The target is an oxidoreductase of the short chain dehydrogenase/reductase family from Sandaracinus amylolyticus.

Target sequence: MADAQTDFGTRLPQKIAANPDKAKAIGAVFLFKINGDGGGVWTVDCKNDVGVTTGDKGGADCTLELSADDWKTISDNPGAAMQLFFTGKLKVTGNAMLATKLQQILA

Starting antibody Fv, numbered sequentially along each chain (H: marks heavy, L: light, and target residues have no prefix): VH: QVQLVQSGAEVKETGESLNISCKVSGNDDESSGTSWVRQMPGNGLEWMGRIFPYLSYTNYRPSFQGHVTISADKSTSTAYLQWRSLKASDTAMYYCARAEIAETTPDIPVVLLDIWGQGTMVTVSS VL: EIVMTQSPLTLPVTPGAPASISCRSSQSLLTDNGKNYLDWYLQKPGQSPQLLIYLASNRASGVPDRFSGSGSGTDFTLKISRVEAEDVGVYYCMQTLDTYDFGQGTRLEIK

Predicted starting complex, target first:
Amino acid sequence: MADAQTDFGTRLPQKIAANPDKAKAIGAVFLFKINGDGGGVWTVDCKNDVGVTTGDKGGADCTLELSADDWKTISDNPGAAMQLFFTGKLKVTGNAMLATKLQQILA
Amino acid sequence: QVQLVQSGAEVKETGESLNISCKVSGNDDESSGTSWVRQMPGNGLEWMGRIFPYLSYTNYRPSFQGHVTISADKSTSTAYLQWRSLKASDTAMYYCARAEIAETTPDIPVVLLDIWGQGTMVTVSS
Amino acid sequence: EIVMTQSPLTLPVTPGAPASISCRSSQSLLTDNGKNYLDWYLQKPGQSPQLLIYLASNRASGVPDRFSGSGSGTDFTLKISRVEAEDVGVYYCMQTLDTYDFGQGTRLEIK
Repeated sequence: MADAQTDFGTRLPQKIAANPDKAKAIGAVFLFKINGDGGGVWTVDCKNDVGVTTGDKGGADCTLELSADDWKTISDNPGAAMQLFFTGKLKVTGNAMLATKLQQILA
Repeated sequence: QVQLVQSGAEVKETGESLNISCKVSGNDDESSGTSWVRQMPGNGLEWMGRIFPYLSYTNYRPSFQGHVTISADKSTSTAYLQWRSLKASDTAMYYCARAEIAETTPDIPVVLLDIWGQGTMVTVSS
Repeated sequence: EIVMTQSPLTLPVTPGAPASISCRSSQSLLTDNGKNYLDWYLQKPGQSPQLLIYLASNRASGVPDRFSGSGSGTDFTLKISRVEAEDVGVYYCMQTLDTYDFGQGTRLEIK
């Protein structure tokens, strides 16, 4: 159940819809590239039109690329994100500080 | 213009606790962290662990996990290396060094130890 | 943990002569982006370590151009084209991929 398709298709849209002001406080647009089986590309907008869009909507402030398995690890334990970052399993384009803000949404 | 200033030398006995500090002065990037490096008498350098306070990330060389605690106080720009119970084998020079993230994308982050403190000598006797 | 092996461990050099220090890693430090995660440090007598070279070949700020780094993958070299008296100290390589590991050090001496 804690996989990218469920998280980006259902869980995150529902969390954002339940408290859009919390999401908008993050103030950034995130592009997720989830590689491998069960992966995909999603835009998580926490700045303009708050929500989750399949594919690259454009305008991302931070791009995060990782495997579907590593996404499951972060989804189950957001504290693992920085370990994956420093070992190159979570590839971040842009400001690494923005990546820590997304953990607040996932928790 | 960034400097790392460590607390003074310590003479302790086995079983005592200790907290040594590393204060960052000057304008430093919030994304910067602090590494701790041990140098036992007559020996080389050994990385112990690091903290990035603004990334909420601390990691240790496994051999030091559970023996020492690395922490930081953001309001004072100070990192700490702490022992609950010192051993004689903890006798060493301890350096702090700024862990500067020089490049992040799209690769393993390039982290430099570009600025070092002056060292804190810790002597532990039985 | 990546084992870093330096040679020689002691390097006596006549002033003005070149010097060369080898560092080998137990696994490749080369990433897909073509970067080698290997730094060099100098610890002069009685001083804190100082960064000399990062990413195998880039000199840190203020480091004289007589210092150069080269190598890739598992084999790296630090060269000093003309050793000066101020270059005395212990040279360490360090891998920077994960949980940093230093080599055992090479002590450069003037003979």

All structures and binding effects described here are computed, and none has been measured.

## Design 1: H:Tyr57 and H:Pro109

With H:Tyr57Arg + H:Pro109Glu in place, the binder is predicted to fall far short of the running best, the starting Fv. H:Tyr57, in CDR-H2, lies against the target's helical Met82, Gln83 and Phe86 and hydrogen bonds to Gln83. H:Pro109, in CDR-H3, rests on Phe85 and Phe86. The variant has no reliable placement on the target, plausibly because two charges now face a largely greasy patch.

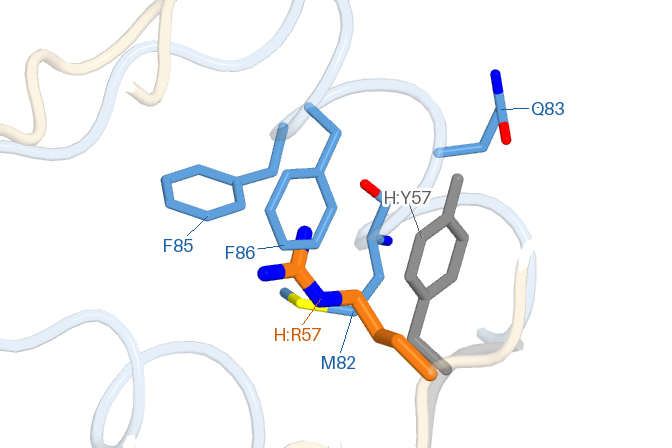
H:Tyr57Arg beside Met82, Gln83, Phe85 and Phe86, with the variant laid onto the earlier pose, the old side chain gray, the new one orange and target residues blue. Each close-up shows one of several predicted models, with close polar atoms joined by dashes; the description keeps to bonds found in a majority of the models.

## Design 2: H:Ile101 and H:Ile108

The H:Ile101Val + H:Ile108His pair sharply reduces predicted affinity. In CDR-H3, H:Ile101 originally meets Phe86, and H:Ile108 covers Gly88 in the loop after that helix. Valine is a carbon shorter and histidine more polar, so either could weaken the packing, but the modelled complex is too uncertain to say which.

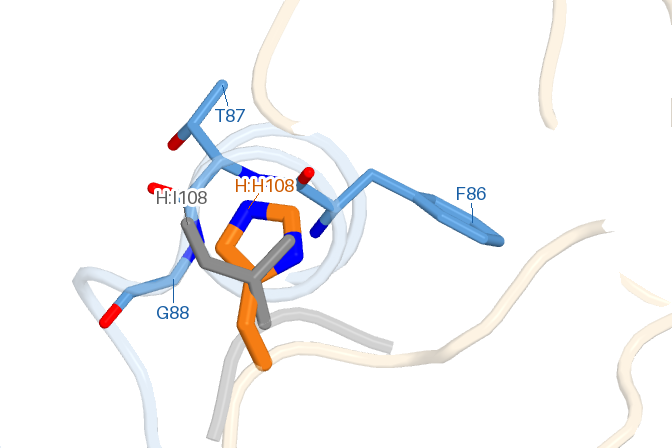
H:Ile108His near Phe86, Thr87 and Gly88.

## Design 3: H:Arg50, H:Phe52 and H:Tyr54

H:Arg50Lys + H:Phe52Leu + H:Tyr54Leu is predicted to bind much more loosely than the running best. These CDR-H2 edits look conservative, but H:Arg50 and H:Phe52 both press on Phe86, while H:Tyr54 grazes Met97. No dependable pose emerges. I suspect that lysine and leucine poorly replace the flat guanidinium and phenyl groups around Phe86.

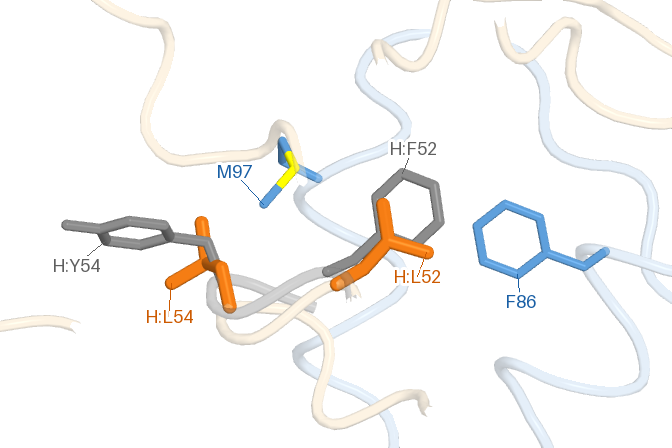
H:Phe52Leu and H:Tyr54Leu with Phe86 and Met97.

## Design 4: H:Tyr57, H:Thr104 and H:Pro109

What H:Tyr57Met + H:Thr104Trp + H:Pro109Leu does to predicted binding is reduce it severely. The new side chains are all hydrophobic, yet the binder finds no convincing position. Methionine gives up the tyrosine's ring and hydroxyl, tryptophan adds bulk where H:Thr104 meets Phe85, and leucine releases proline's backbone constraint. Greasiness alone seems insufficient here.

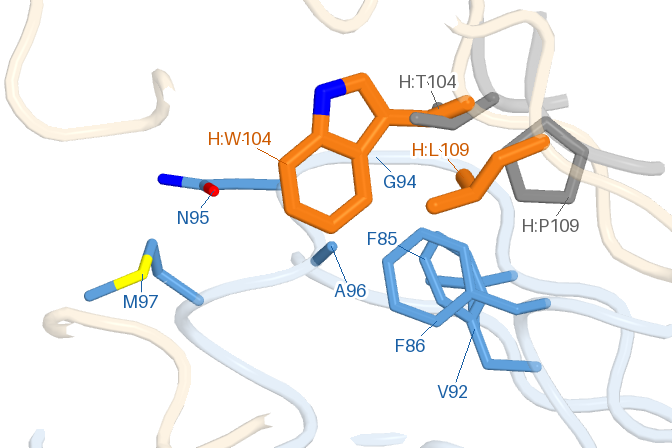
H:Thr104Trp and H:Pro109Leu, laid onto the earlier pose, near Phe85, Phe86, Val92 and Ala96.

## Design 5: H:Tyr57, H:Pro109 and L:Leu97

Carrying H:Tyr57Phe + H:Pro109Phe + L:Leu97Trp, the binder is expected to underperform the running best by a wide margin. Phenylalanine at H:57 keeps the ring but cannot make the side-chain hydrogen bond to Gln83, and at H:109 it asks for much more room beside Phe85 and Phe86. L:Leu97, in CDR-L3, has no lasting target contact to lose. The new pose is unreliable, and the three effects cannot be separated.

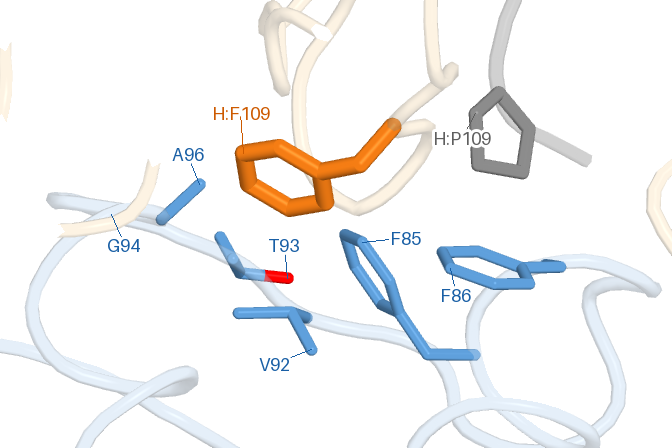
H:Pro109Phe with Phe85, Phe86, Val92 and Ala96.

## Design 6: H:Phe52 and H:Tyr57

The H:Phe52Leu + H:Tyr57Val substitutions greatly lower computed affinity. Both remove an aromatic ring from Phe86, and valine is also unable to hydrogen bond to Gln83 through its side chain. The model no longer settles on a binding position, which suggests that CDR-H2 needs at least one of these rings against the helix.

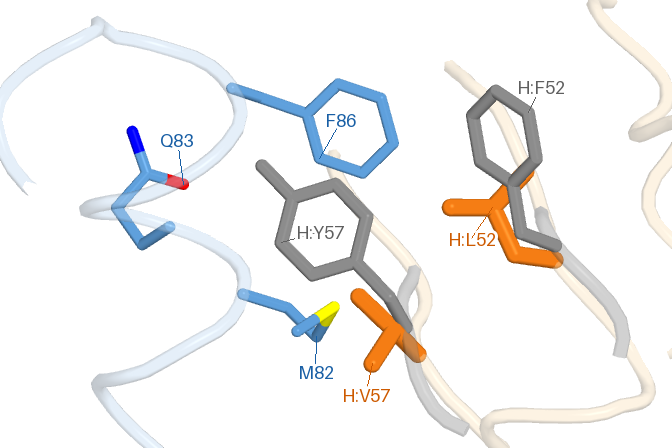
H:Tyr57Val and H:Phe52Leu, laid onto the earlier pose, beside Met82, Gln83 and Phe86.

## Design 7: H:Pro106 and L:Thr99

H:Pro106Gly + L:Thr99Pro is modelled as tighter than the running best. H:Pro106 only brushes Lys91 and Thr93 on a target strand, and glycine keeps just a faint touch on Lys91. Neither residue at L:99, in CDR-L3, engages the target steadily, so the contacts do not explain the gain. Glycine may let CDR-H3 relax, or proline may stiffen CDR-L3. Both edits are carried forward.

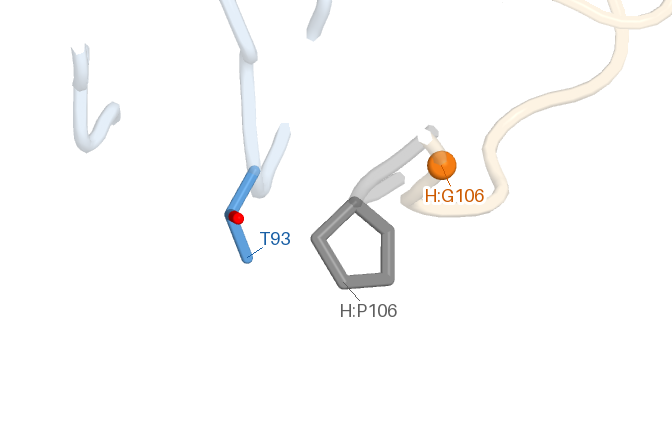
H:Pro106Gly near Thr93.

## Design 8: H:Thr105 and H:Asp107

The predicted effect of H:Thr105Ser + H:Asp107Asn on binding is essentially nothing. In the running best, H:Thr105 sits on Thr93 and H:Asp107 shares a main-chain hydrogen bond with Gly88. Serine merely skims Val92, and asparagine skims Gly88 and Lys91. This stretch of CDR-H3 apparently tolerates small polar swaps, and the running best is unchanged.

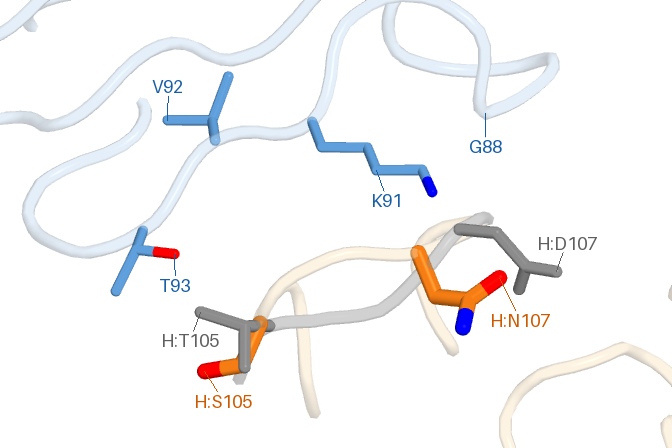
H:Asp107Asn and H:Thr105Ser with Gly88, Lys91, Val92 and Thr93.

## Design 9: H:Ile108

With H:Ile108Arg in place, the binder roughly matches the running best in the prediction. Isoleucine here makes only glancing contact with Phe86, Thr87 and Gly88. Arginine lies along Thr87 and Gly88 and hydrogen bonds to the Thr87 backbone, a natural partner at the end of a helix. Elsewhere, H:Thr104 gains Ala96, H:Val111 gains Phe86, and H:Gly106 forms a main-chain hydrogen bond with Val92. The cost of desolvating and ordering arginine may offset all this, and the edit is not kept.

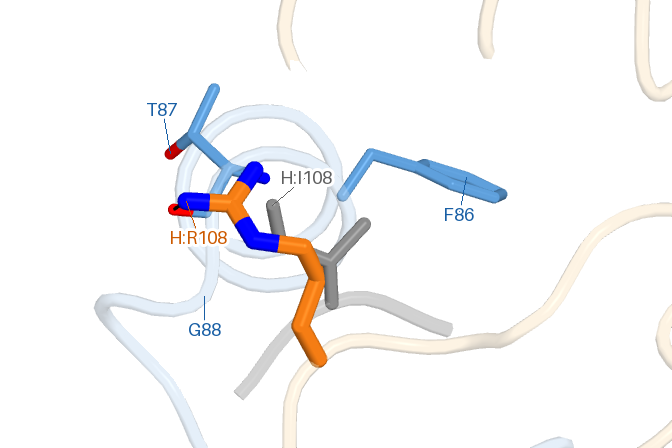
H:Ile108Arg beside Phe86, Thr87 and Gly88.

## Design 10: H:Tyr57 and H:Glu103

The H:Tyr57Ser + H:Glu103Asp pair reduces predicted affinity. Serine retains Met82 but loses Phe86 and Gln83, hydrogen bond included, although H:Arg50 moves in on Phe86. Neither acid at H:103 holds on to the target. The lost tyrosine is the likelier cause, since a hydroxyl on so short a side chain does not reproduce its reach.

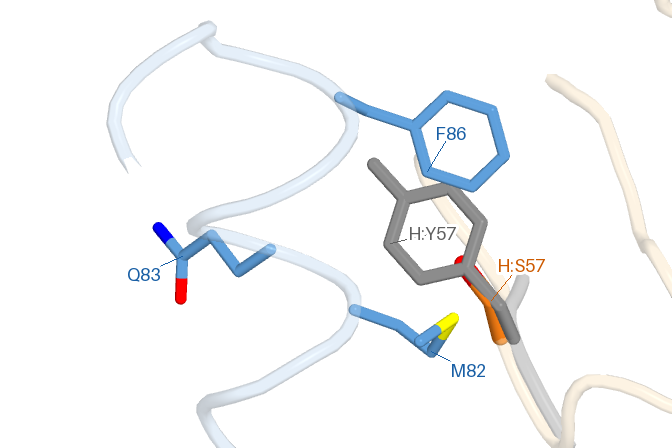
H:Tyr57Ser with Met82, Gln83 and Phe86.

## Design 11: H:Ser31, H:Gly106 and H:Ile108

H:Ser31Gly + H:Gly106Ile + H:Ile108Leu is expected to be looser than the running best. In CDR-H1, H:Ser31 rests against Met97, which glycine hardly reaches. Isoleucine at H:106 only grazes Lys91 and Val92, while leucine at H:108 does settle onto Thr87. Less cover for Met97, or a branched residue restricting the loop at H:106, could outweigh that gain.

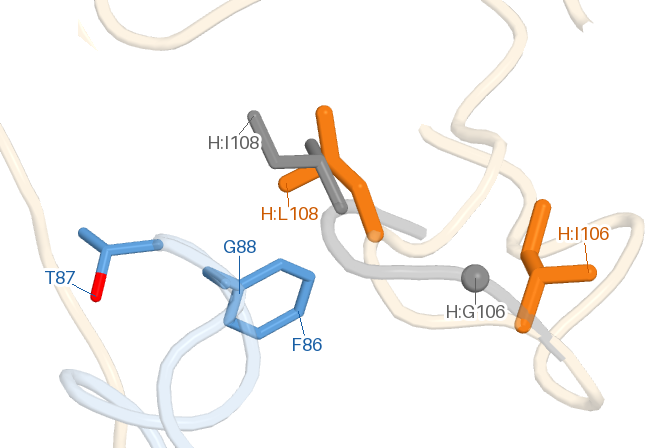
H:Ile108Leu and H:Gly106Ile near Phe86, Thr87 and Gly88.

## Design 12: H:Pro109

What H:Pro109Lys does to computed binding is cut it drastically. No trustworthy pose remains, and this time a single edit is responsible. Proline offers a compact nonpolar ring to Phe85 and Phe86 while constraining the CDR-H3 backbone, and lysine does neither. Designs with glutamate, leucine or phenylalanine here fare as badly, albeit with other edits, so shape probably matters as well as charge.

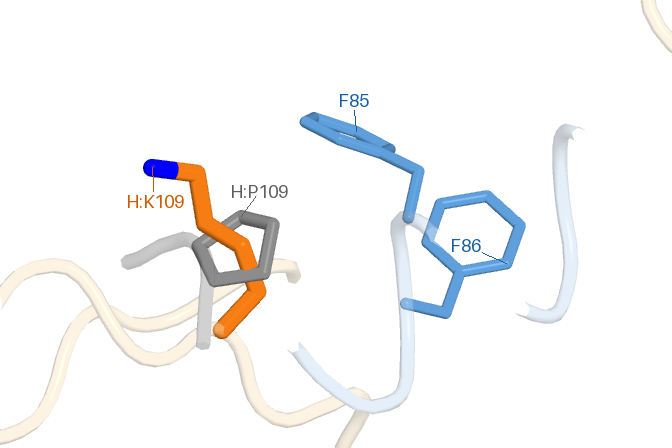
H:Pro109Lys beside Phe85 and Phe86.

## Design 13: H:Glu30, H:Ile101 and H:Ile108

With H:Glu30Lys + H:Ile101Leu + H:Ile108Arg in place, the binder is predicted to outperform the running best. In CDR-H1, lysine lies against Met97, presumably through its methylenes, where glutamate scarcely reaches. Leucine moves the H:101 contact from Phe86 to Phe85. Arginine again covers Thr87 and Gly88 and bonds to the Thr87 backbone. H:Gly106 gains hydrogen bonds to Val92 and Thr93, and H:Val111 closes on Phe86.

Since H:Ile108Arg alone is about neutral, the gain seems to need at least one of the other two edits, perhaps working with the arginine. All three are carried forward.

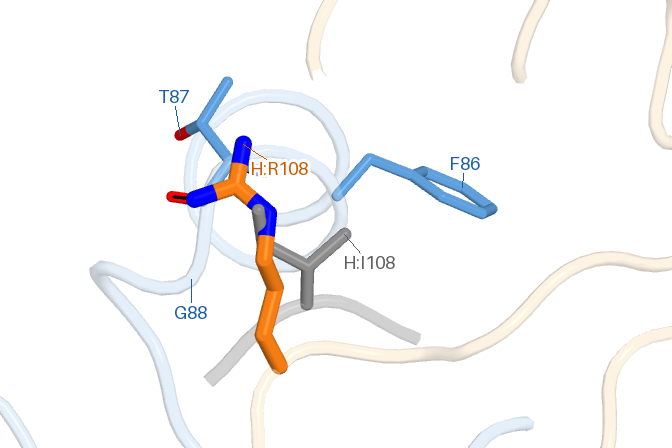
H:Ile108Arg against Phe86, Thr87 and Gly88.

## Design 14: H:Phe52, H:Tyr57 and H:Arg108

The H:Phe52Leu + H:Tyr57Ala + H:Arg108Lys substitutions steeply reduce expected affinity, and the binder can no longer be placed with confidence. As in design 6, Phe86 loses two aromatic partners, which may be explanation enough. Lysine keeps the charge at H:108, but whether it can replace arginine at Thr87 and Gly88 remains unknown.

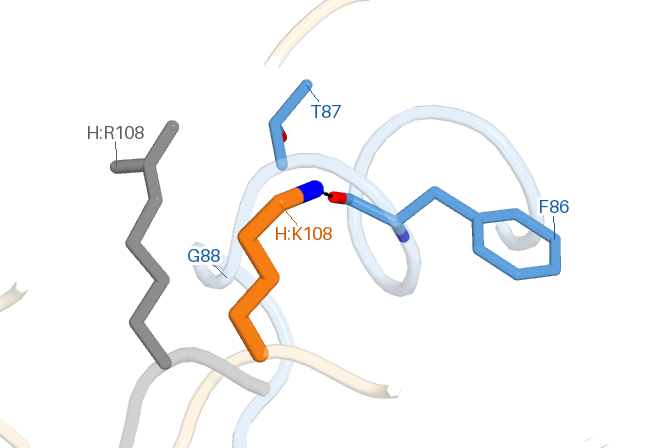
H:Arg108Lys near Phe86, Thr87 and Gly88.

## Design 15: H:Thr104

H:Thr104Tyr is predicted to bind more tightly than the running best. Threonine touches Phe85 and makes a main-chain hydrogen bond with Gly94. Tyrosine spans Phe85, Val92 and Ala96 and hydrogen bonds to the backbone of both Gly94 and Ala96. H:Thr105 regains Thr93, while H:Ser31 leaves Met97 and H:Gly106 loses its bond to Thr93.

The ring appears to fill a nonpolar space edged by available backbone groups. Tryptophan in design 4 is no fair comparison, because H:Tyr57 and H:Pro109 change there too. The tyrosine is carried forward.

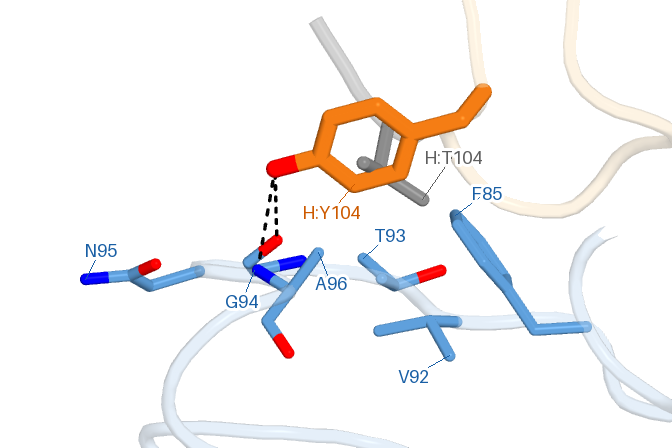
H:Thr104Tyr among Phe85, Val92, Thr93, Gly94, Asn95 and Ala96.

## Design 16: H:Arg50 and H:Pro109

The effect of H:Arg50Tyr + H:Pro109Phe on predicted binding is a large loss. Tyrosine at H:50, like the arginine in the running best, only brushes Phe86. Phenylalanine at H:109 keeps Phe85 but trades Phe86 for Ala96 and Met97, and the pose shifts. H:Leu101 picks up Phe86 and H:Tyr104 bonds to the Val92 backbone, but H:Lys30, H:Tyr54 and H:Leu55 all lose Met97. The larger ring at H:109 may be levering the binder out of register.

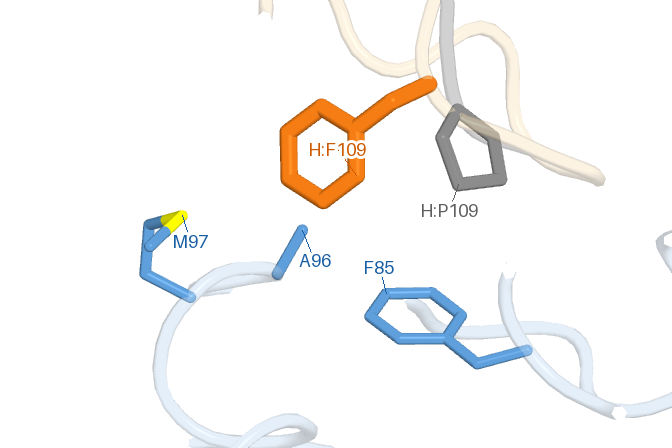
H:Pro109Phe with Phe85, Ala96 and Met97, the old binder laid onto the new pose.

## Design 17: H:Leu101

With H:Leu101Lys in place, the binder is predicted to trail the running best badly. Leucine sits against Phe85, whereas lysine makes no stable target contact. H:Lys30 and H:Tyr54 also let go of Met97, and H:Tyr104 loses its bond to Gly94. A charge probably cannot be accommodated at this hydrophobic spot, and the disturbance spreads across the interface.

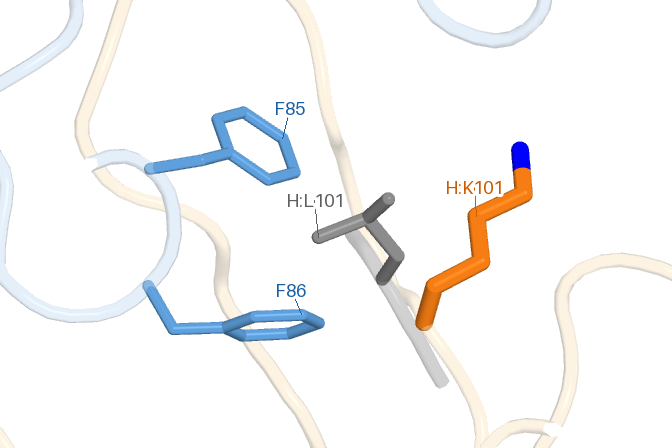
H:Leu101Lys beside Phe85 and Phe86.

## What this target wants

The best overall is design 15, which carries H:Glu30Lys + H:Ile101Leu + H:Thr104Tyr + H:Pro106Gly + H:Ile108Arg + L:Thr99Pro. It is predicted to bind far better than the starting Fv, with a confidently modelled interface.

Final sequence: VH: QVQLVQSGAEVKETGESLNISCKVSGNDDKSSGTSWVRQMPGNGLEWMGRIFPYLSYTNYRPSFQGHVTISADKSTSTAYLQWRSLKASDTAMYYCARAELAEYTGDRPVVLLDIWGQGTMVTVSS VL: EIVMTQSPLTLPVTPGAPASISCRSSQSLLTDNGKNYLDWYLQKPGQSPQLLIYLASNRASGVPDRFSGSGSGTDFTLKISRVEAEDVGVYYCMQTLDPYDFGQGTRLEIK

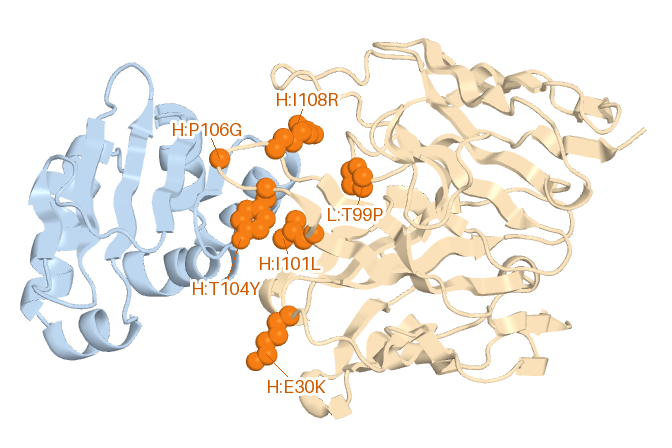
The whole final complex, with the target pale blue, the binder pale orange and the side chains that differ from the start as orange spheres.

The predictions favor a heavy chain that closely encloses Phe85 and Phe86. H:Phe52, H:Leu55, H:Tyr57, H:Pro109 and H:Val111 surround Phe86, and H:Leu101, H:Tyr104 and H:Pro109 cover Phe85. The clearest preferences, each from a single edit, are proline over lysine at H:109, leucine over lysine at H:101, and tyrosine over threonine at H:104. The predictions also favor keeping phenylalanine at H:52 and tyrosine, with its bond to Gln83, at H:57, although neither is ever changed alone.

Around this core, the preferred design covers Met97 with H:Lys30, H:Tyr54 and H:Leu55, and its polar contacts go mostly to the target's backbone. Glycine at H:106 pairs with Val92, and arginine at H:108 reaches Thr87, though it brings no clear predicted gain alone. Small polar swaps at H:105 and H:107 appear tolerated.

The predictions argue against charge at H:101 or H:109, against trading H:Pro109 even for a larger hydrophobe, and against shrinking the CDR-H2 aromatics. New contacts at the rim seem to be worth little if the fit around the two phenylalanines and Met97 is disturbed.